Designing a minibinder for a Flavobacterium PrcB domain protein

The target is a PrcB C-terminal domain-containing protein from an unclassified Flavobacterium, and the sequence here may be just one domain of it. The site is made mostly of loops, with a few strand and helix residues alongside.

Target: MKEKLIIAVVILLHFGCQKKESANNLQALNPYEIEFSLISNGNLLGNGLEDIEAGSIWITGLTEWHDLLEKMNRHNRVSDGFIEDTIDFSAYDVLASFDQIRPHTGFVVYIDKLIEEQNNRVAHIVLKENNRGFEVVSQPYYLIKIPKSSKTVMFQ

Starting binder, 90 residues: MSEEVSLDLILEHLIQLGRAFQNNEDDLDEINRKQLESLLEALRESGSPEMRELVEQFEEAISRKDRTQAMFVLAQMIKQLREDIEEEKQ

Here is the predicted structure of the unmutated complex.
């Protein structure tokens, strides 16, 4: 750790100036949106065979990633449709969100935005019925790649 | 008034089931077969005359177990659906 960088950040905070317009060292003190890359979104069509609970998952390494892929691929190999399925976990993490199993299609889950805050990152999750669906049992999902950070990811 | 089934949603599922079809040397399992039947019905109800013709060709190919023709027609269905989606946006 570089003490000069930490001292500079603390000094700027004590003066109360330039928090929004300061150098990159101070951008993390004001919330801002982080760009992320879509890995895949869609629906699991295995009628629950995937055994994935509704909720969001922060994946930081290959073991967790391969465990999720094994579940997602339990009925149909959905990862064949991923934009990318090889993730460099030295530089990136994966965020995954899953809806509950629905009796028909037309529900969506997605991550609307990812906000960098002083002590954490906040992923904003949207669940809604977007369109009139048809009768196929489905479980919506959303997978993104995000830059790796020491900050904790929170889901809202 | 009725809200039509979203063509984007149909396309998404058609692509996923198409991959399952391509990856299996055997017939689709019961879960995928039921979903395919529901999807084809949605296309008959919501599709253009061009799409309905393609659905008939697909079903004929499946009934003959002509996987090459079935996959060819499936690719045409996906292409037609993408074109239909683009026309809705214009």
């Amino acid at each position: 750790m570089k003490e000069k960088l930490i001292i500079a950040v603390v000094i700027l905070l004590h003066f109360g100036c330039q928090k929004k317009e300061s150098a990159n060292n101070l951008q993390a003190l004001n919330p801002y949106e982080i760009e992320f890359s879509l890995i895949s979104n869609g629906n699991l069509l295995g009628n629950g065979l995937e055994d994935i609970e509704a909720g969001s998952i922060w994946i930081t390494g290959l073991t967790e990633w391969h465990d999720l892929l094994e579940k997602m691929n339990r009925h149909n190999r959905v990862s064949d449709g991923f934009i990318e399925d090889t993730i460099d976990f030295s530089a990136y993490d994966v965020l995954a969100s899953f809806d509950q199993i629905r009796p028909h299609t037309g529900f969506v889950v997605y991550i609307d935005k990812l906000i960098e805050e002083q002590n954490n990152r906040v992923a904003h999750i949207v669940l809604k019925e977007n369109n009139r669906g048809f009768e196929v049992v489905s479980q919506p999902y959303y997978l993104i790649k995000i830059p790796k950070s020491s900050k904790t990811v929170m889901f809202q | 008034m009725s809200e039509e089934v979203s063509l984007d949603l149909i396309l998404e599922h058609l692509i996923q089931l198409g991959r399952a079809f391509q990856n299996n040397e055997d017939d689709l399992d019961e879960i995928n077969r039921k979903q395919l039947e529901s999807l084809l019905e949605a296309l008959r109800e919501s599709g253009s005359p061009e799409m309905r013709e393609l659905v008939e060709q697909f079903e004929e190919a499946i009934s003959r177990k002509d996987r090459t023709q079935a996959m060819f027609v499936l690719a045409q269905m996906i292409k037609q659906l993408r074109e239909d989606i683009e026309e809705e946006k214009q």

Every structure and outcome below reflects how a structure prediction model sees the interface, and none is a lab measurement. A script picks the swaps, always in the binder, and each variant is compared with the parent, the best design so far.

1. What happens with E to H at position 12 and A to H at position 20? Both sit in helix 1, with no contacts to assign because the starting binder has no reliable placement. Prediction: The variant scores below the parent and is dropped. It isn't placed reliably either, so contacts cannot explain the difference.

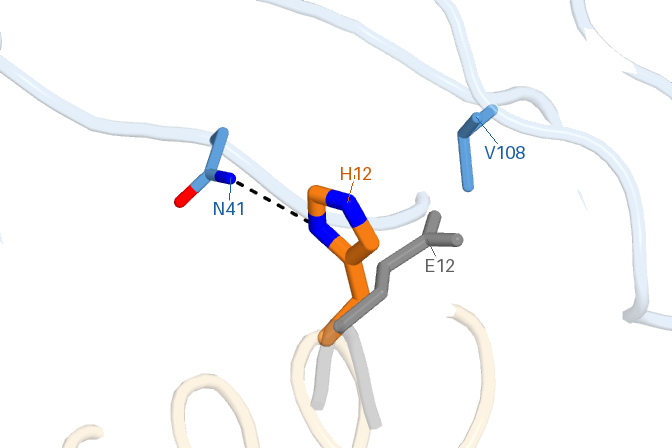
E to H at position 12 near target N41 and V108, with the old binder laid onto the new pose, the old side chain gray, the new one orange and target residues blue. These views use one predicted model apiece and draw its polar contacts as dashes; the description keeps to bonds found in a majority of the models.

2. What about L to I at position 17 and N to R at position 23? These are also in helix 1 of the still unplaced binder. Prediction: The variant comes out ahead and becomes the parent. It now settles on the target, with I17 against target L45 and R23 near target R77. The hydrophobic contact may help, while pairing like charges is no obvious benefit, but neither swap is tested alone.

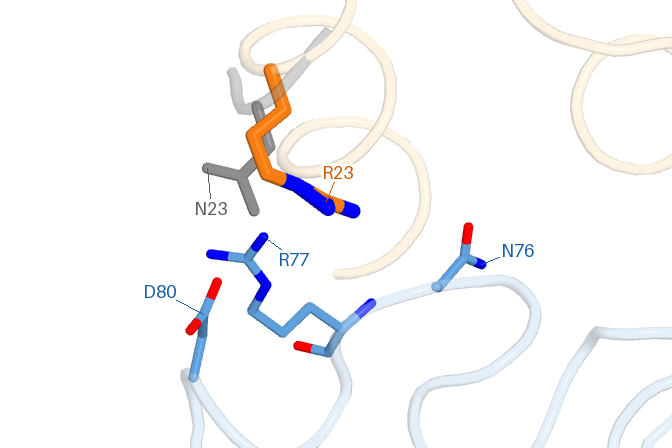
N to R at position 23, with target N76, R77 and D80.

3. How do H to V at position 13 and Q to N at position 35 fare? H13, in helix 1, lies against target N43, L45, T105 and F134. Q35, in helix 2, hydrogen bonds to the backbone of target L45 and V137 and touches V136. Prediction: This is expected to be a much stronger binder, and both swaps carry forward. V13 rests on target L45 and F134, while N35 keeps the L45 bond and V136 contact. Binder Q16 gains a bond to target N76 and binder R19 meets target D80, though I17 leaves L45. A compact, nonpolar valine plausibly suits this greasy patch, but the credit belongs to the pair.

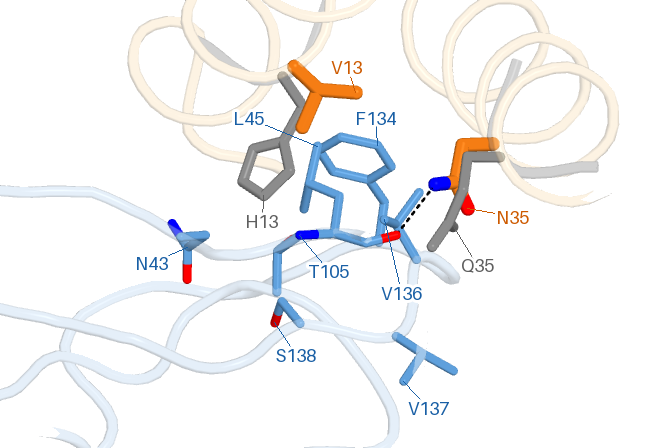
H to V at position 13 and Q to N at position 35, with target N43, L45, T105, F134, V136, V137 and S138.

4. What follows from Q to F at position 16 and N to S at position 32? Q16, in helix 1, touches target L45 and hydrogen bonds to N76 and the N43 backbone. N32, in helix 2, also bonds to target N76. Prediction: The effect is strongly negative, so the parent stays. F16 lies against target L45, H75 and N76, bonding to N76 only through its own backbone, and S32 merely grazes H75. Binder V13 shifts from target L45 to V136. The new contacts probably cannot replace the bonds the amide side chains made.

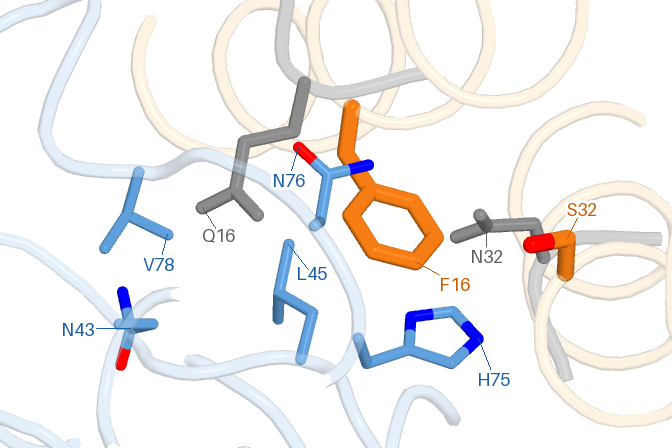
Q to F at position 16 and N to S at position 32, with target N43, L45, H75, N76 and V78.

5. What about D to H at position 29 and I to M at position 31? D29, in a loop, hydrogen bonds to target H75, and I31, in helix 2, nestles against target G46, L49 and H75. Prediction: The variant falls far behind and is discarded. H29 finds no lasting partner, and M31 touches target N47 and H75 but leaves G46 and L49. Binder N32 picks up a bond to H75. Losing the aspartate's bond, the isoleucine's fit or both could be responsible.

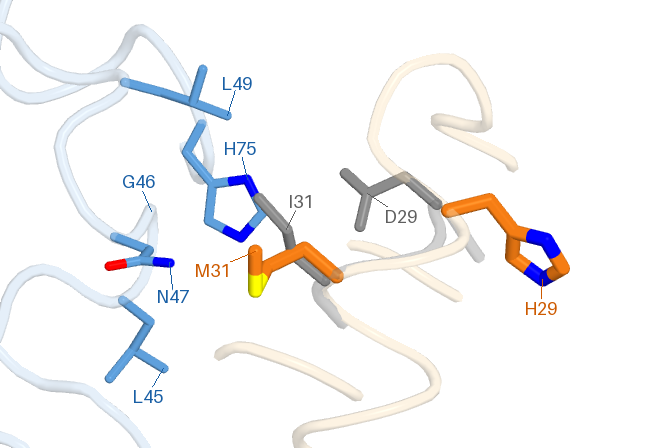
D to H at position 29 and I to M at position 31, with target L45, G46, N47, L49 and H75.

6. How do V to A at position 5 and D to E at position 29 compare? V5, in the N-terminal loop, lies along target R132, G133 and F134, while D29 bonds to target H75. Prediction: By the score this variant is far inferior, and the parent stands. A5 reaches only F134. E29 keeps the charge but loses hold of H75, which again bonds to binder N32. Side-chain length may matter at position 29, though the smaller contact at position 5 could also explain the drop.

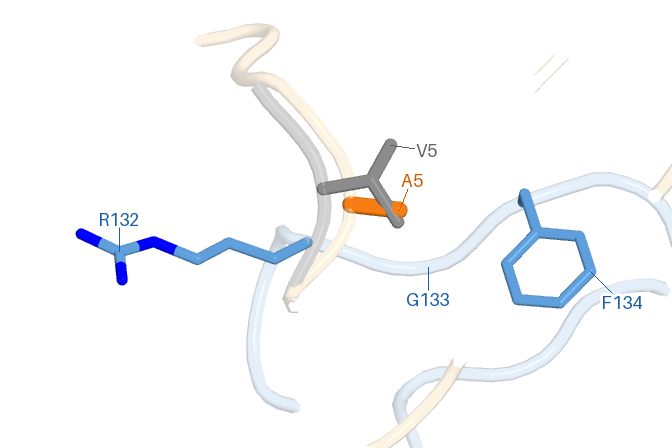
V to A at position 5, with target R132, G133 and F134.

7. What does N to M at position 32 do alone? N32 hydrogen bonds from helix 2 to target N76. Prediction: A weaker binder is expected, so N32 stays. M32 leans on target H75 and N76 without that bond. Binder R23 and the backbone of Q16 gain bonds to N76, and binder L9 meets target G106, apparently without making up the loss. This spot seems to prefer an amide partner.

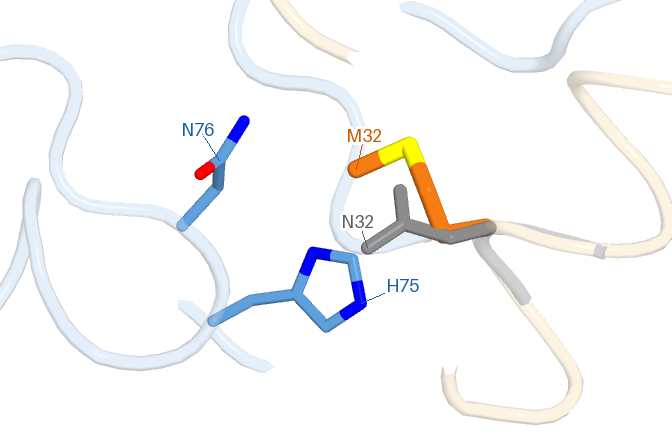
N to M at position 32, with target H75 and N76.

8. What happens with V to L at position 13 and N to R at position 35? V13 rests on target L45 and F134, while N35 bonds to the target L45 backbone and touches V136. Prediction: The variant scores far below the parent and is set aside. The binder no longer has a reliable placement. Both new side chains are larger, so crowding is a reasonable guess, with no contacts to confirm it.

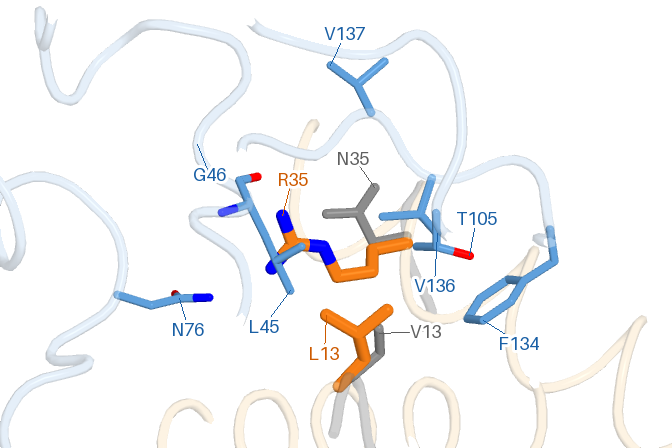
V to L at position 13 and N to R at position 35, laid onto the parent's pose, with target L45, G46, N76, T105, F134, V136 and V137.

9. What about R to L at position 44? R44, in helix 2, makes no consistent contact with the target. Prediction: The score is about level, and the parent is kept. L44 has no steady partner either, which probably explains why removing the charge matters so little.

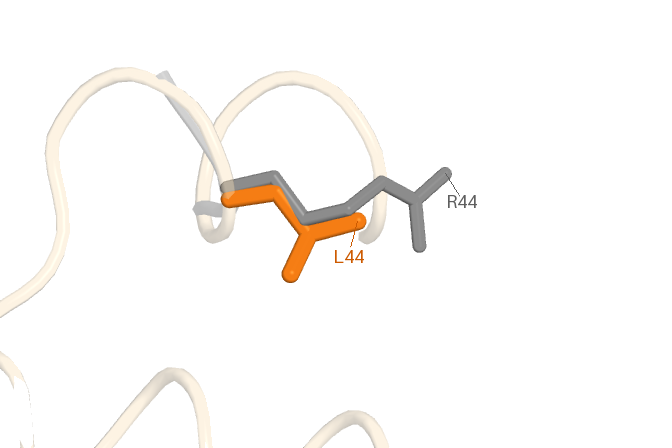
R to L at position 44, with no target residue close enough to draw.

10. How does S to P at position 6 fare? S6, in the N-terminal loop, sits against target N131. Prediction: The effect is roughly neutral, and the swap is not adopted. P6 only brushes target N131 and R132, suggesting that little depends on this side chain.

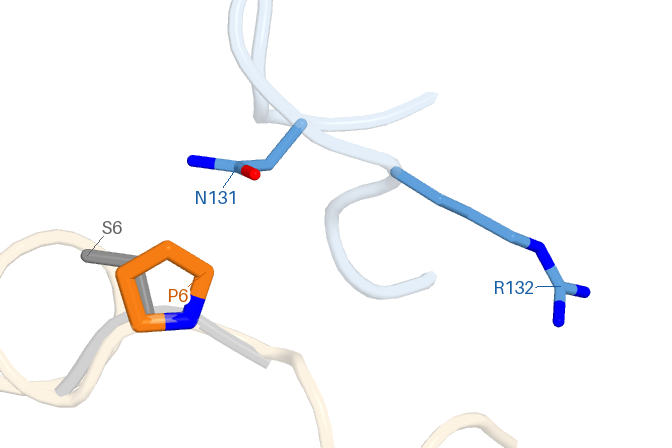
S to P at position 6, with target N131 and R132.

11. What does E to D at position 4 do? E4, in the same loop, hydrogen bonds through its backbone to target R132. Prediction: The two designs about tie, so E4 remains. D4 just skims R132, while binder S38 gains contact with target E135. The lost bond may be minor, or offset by that gain.

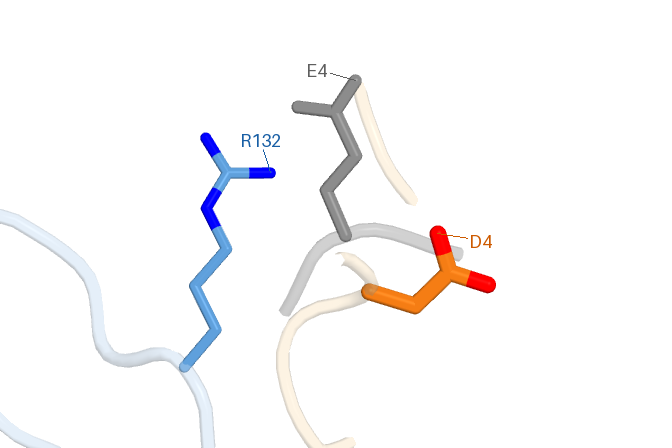
E to D at position 4, with target R132.

12. What follows from V to E at position 5 and I to V at position 10? V5 lies along target R132, G133 and F134, and I10, in helix 1, also touches F134. Prediction: The variant comes out behind and is dropped. V10 still meets F134, but E5 leaves it and only grazes target N130 and N131. A charge likely suits that aromatic surface poorly, though the shorter side chain at position 10 may contribute.

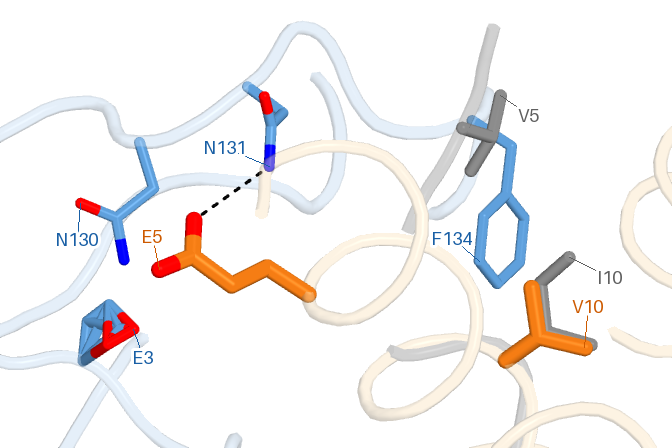
V to E at position 5 and I to V at position 10, the old binder laid onto the new pose, with target E3, N130, N131 and F134.

13. What about L to D at position 9? L9, in helix 1, rests against target T105. Prediction: The effect is positive, and this variant is the new parent. D9 hydrogen bonds to target N131. Binder M1 now lies on target E129 and N131, and binder S2 pairs backbone to backbone with target N130, although binder N35 loses its bond to target L45. The aspartate may help draw the binder's N-terminus alongside this polar target loop.

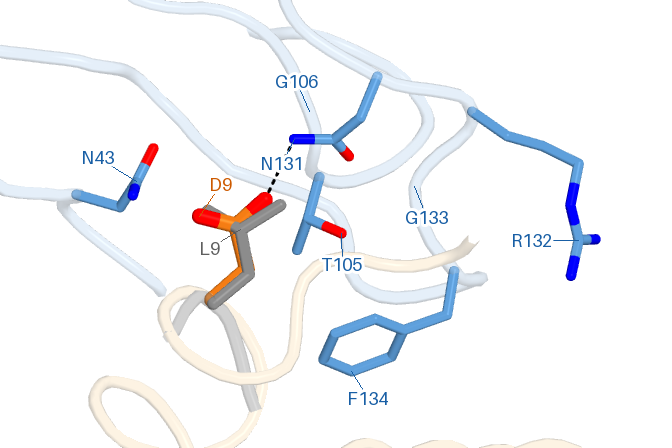
L to D at position 9, with target N43, T105, G106, N131, R132, G133 and F134.

14. How do S to D at position 6 and L to V at position 39 compare? S6 now only brushes target N131, and L39, in helix 2, barely reaches target F134. Prediction: There is little change in the score, and the parent stays. D6 remains marginal, V39 sits against F134, and binder V13 adds contact with target V136. The contacts don't explain why this extra packing brings no gain.

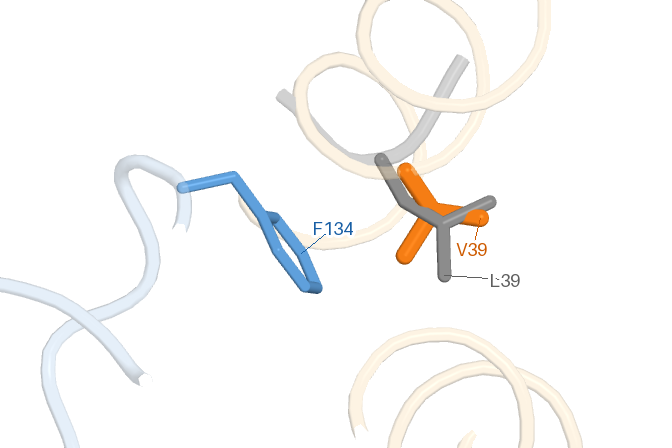
L to V at position 39, with target F134.

15. What happens with S to D at position 6 and N to M at position 32? S6 grazes target N131, and N32 bonds to target N76. Prediction: The variant is inferior by the score and is not kept. D6 still hardly touches N131, while M32 again trades the bond for packing on target H75 and N76. Methionine is the likely cause, since it also scores lower alone in variant 7.

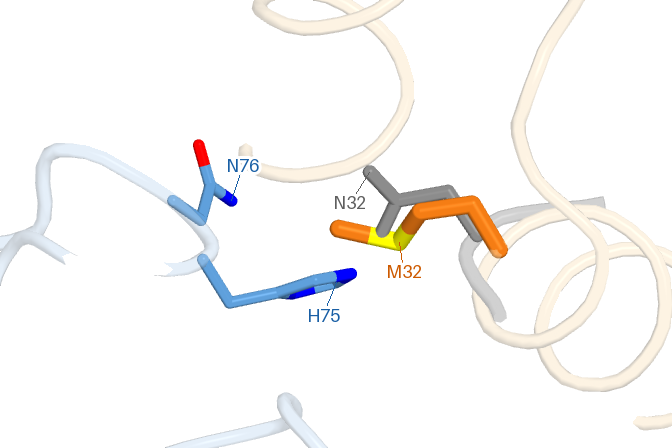
N to M at position 32, with target H75 and N76.

The best design overall is variant 13, carrying D9, V13, I17, R23 and N35. It scores far above the start, and its predicted interface is confident.

Final binder: MSEEVSLDDILEVLIQIGRAFQRNEDDLDEINRKNLESLLEALRESGSPEMRELVEQFEEAISRKDRTQAMFVLAQMIKQLREDIEEEKQ

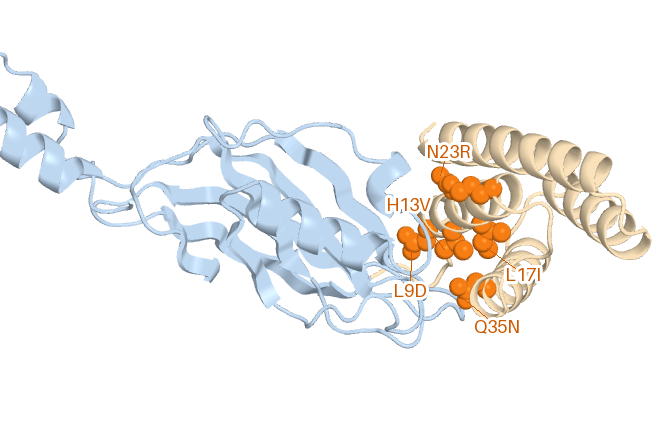
The whole final complex, with the target pale blue, the binder pale orange and side chains that differ from the start as orange spheres.

So what does this target want? The predictions favor compact hydrophobic side chains around target L45 and F134. Binder V13 touches both, V5 and I10 lie on F134, and N35 sits beside target V136. Binder I31 fits nearby, against target G46, L49 and H75.

Around that patch, they favor short or amide-bearing polar side chains. The clearest cases, each tested alone, are binder D9 bonding to target N131 and binder N32 bonding to target N76. Binder Q16 bonds to target N43 and N76, and D29 to target H75, though their support comes from paired swaps. In the final model, binder E12 also bonds to target N43, and the N-terminal backbone follows target N130 to R132.

The predictions argue against enlarging positions 13 and 35 together and against giving up the hydrogen bond at position 32. Less certainly, they disfavor replacing Q16 or D29 and shrinking or charging V5. Positions 4, 6, 39 and 44 appear tolerant of the swaps tried.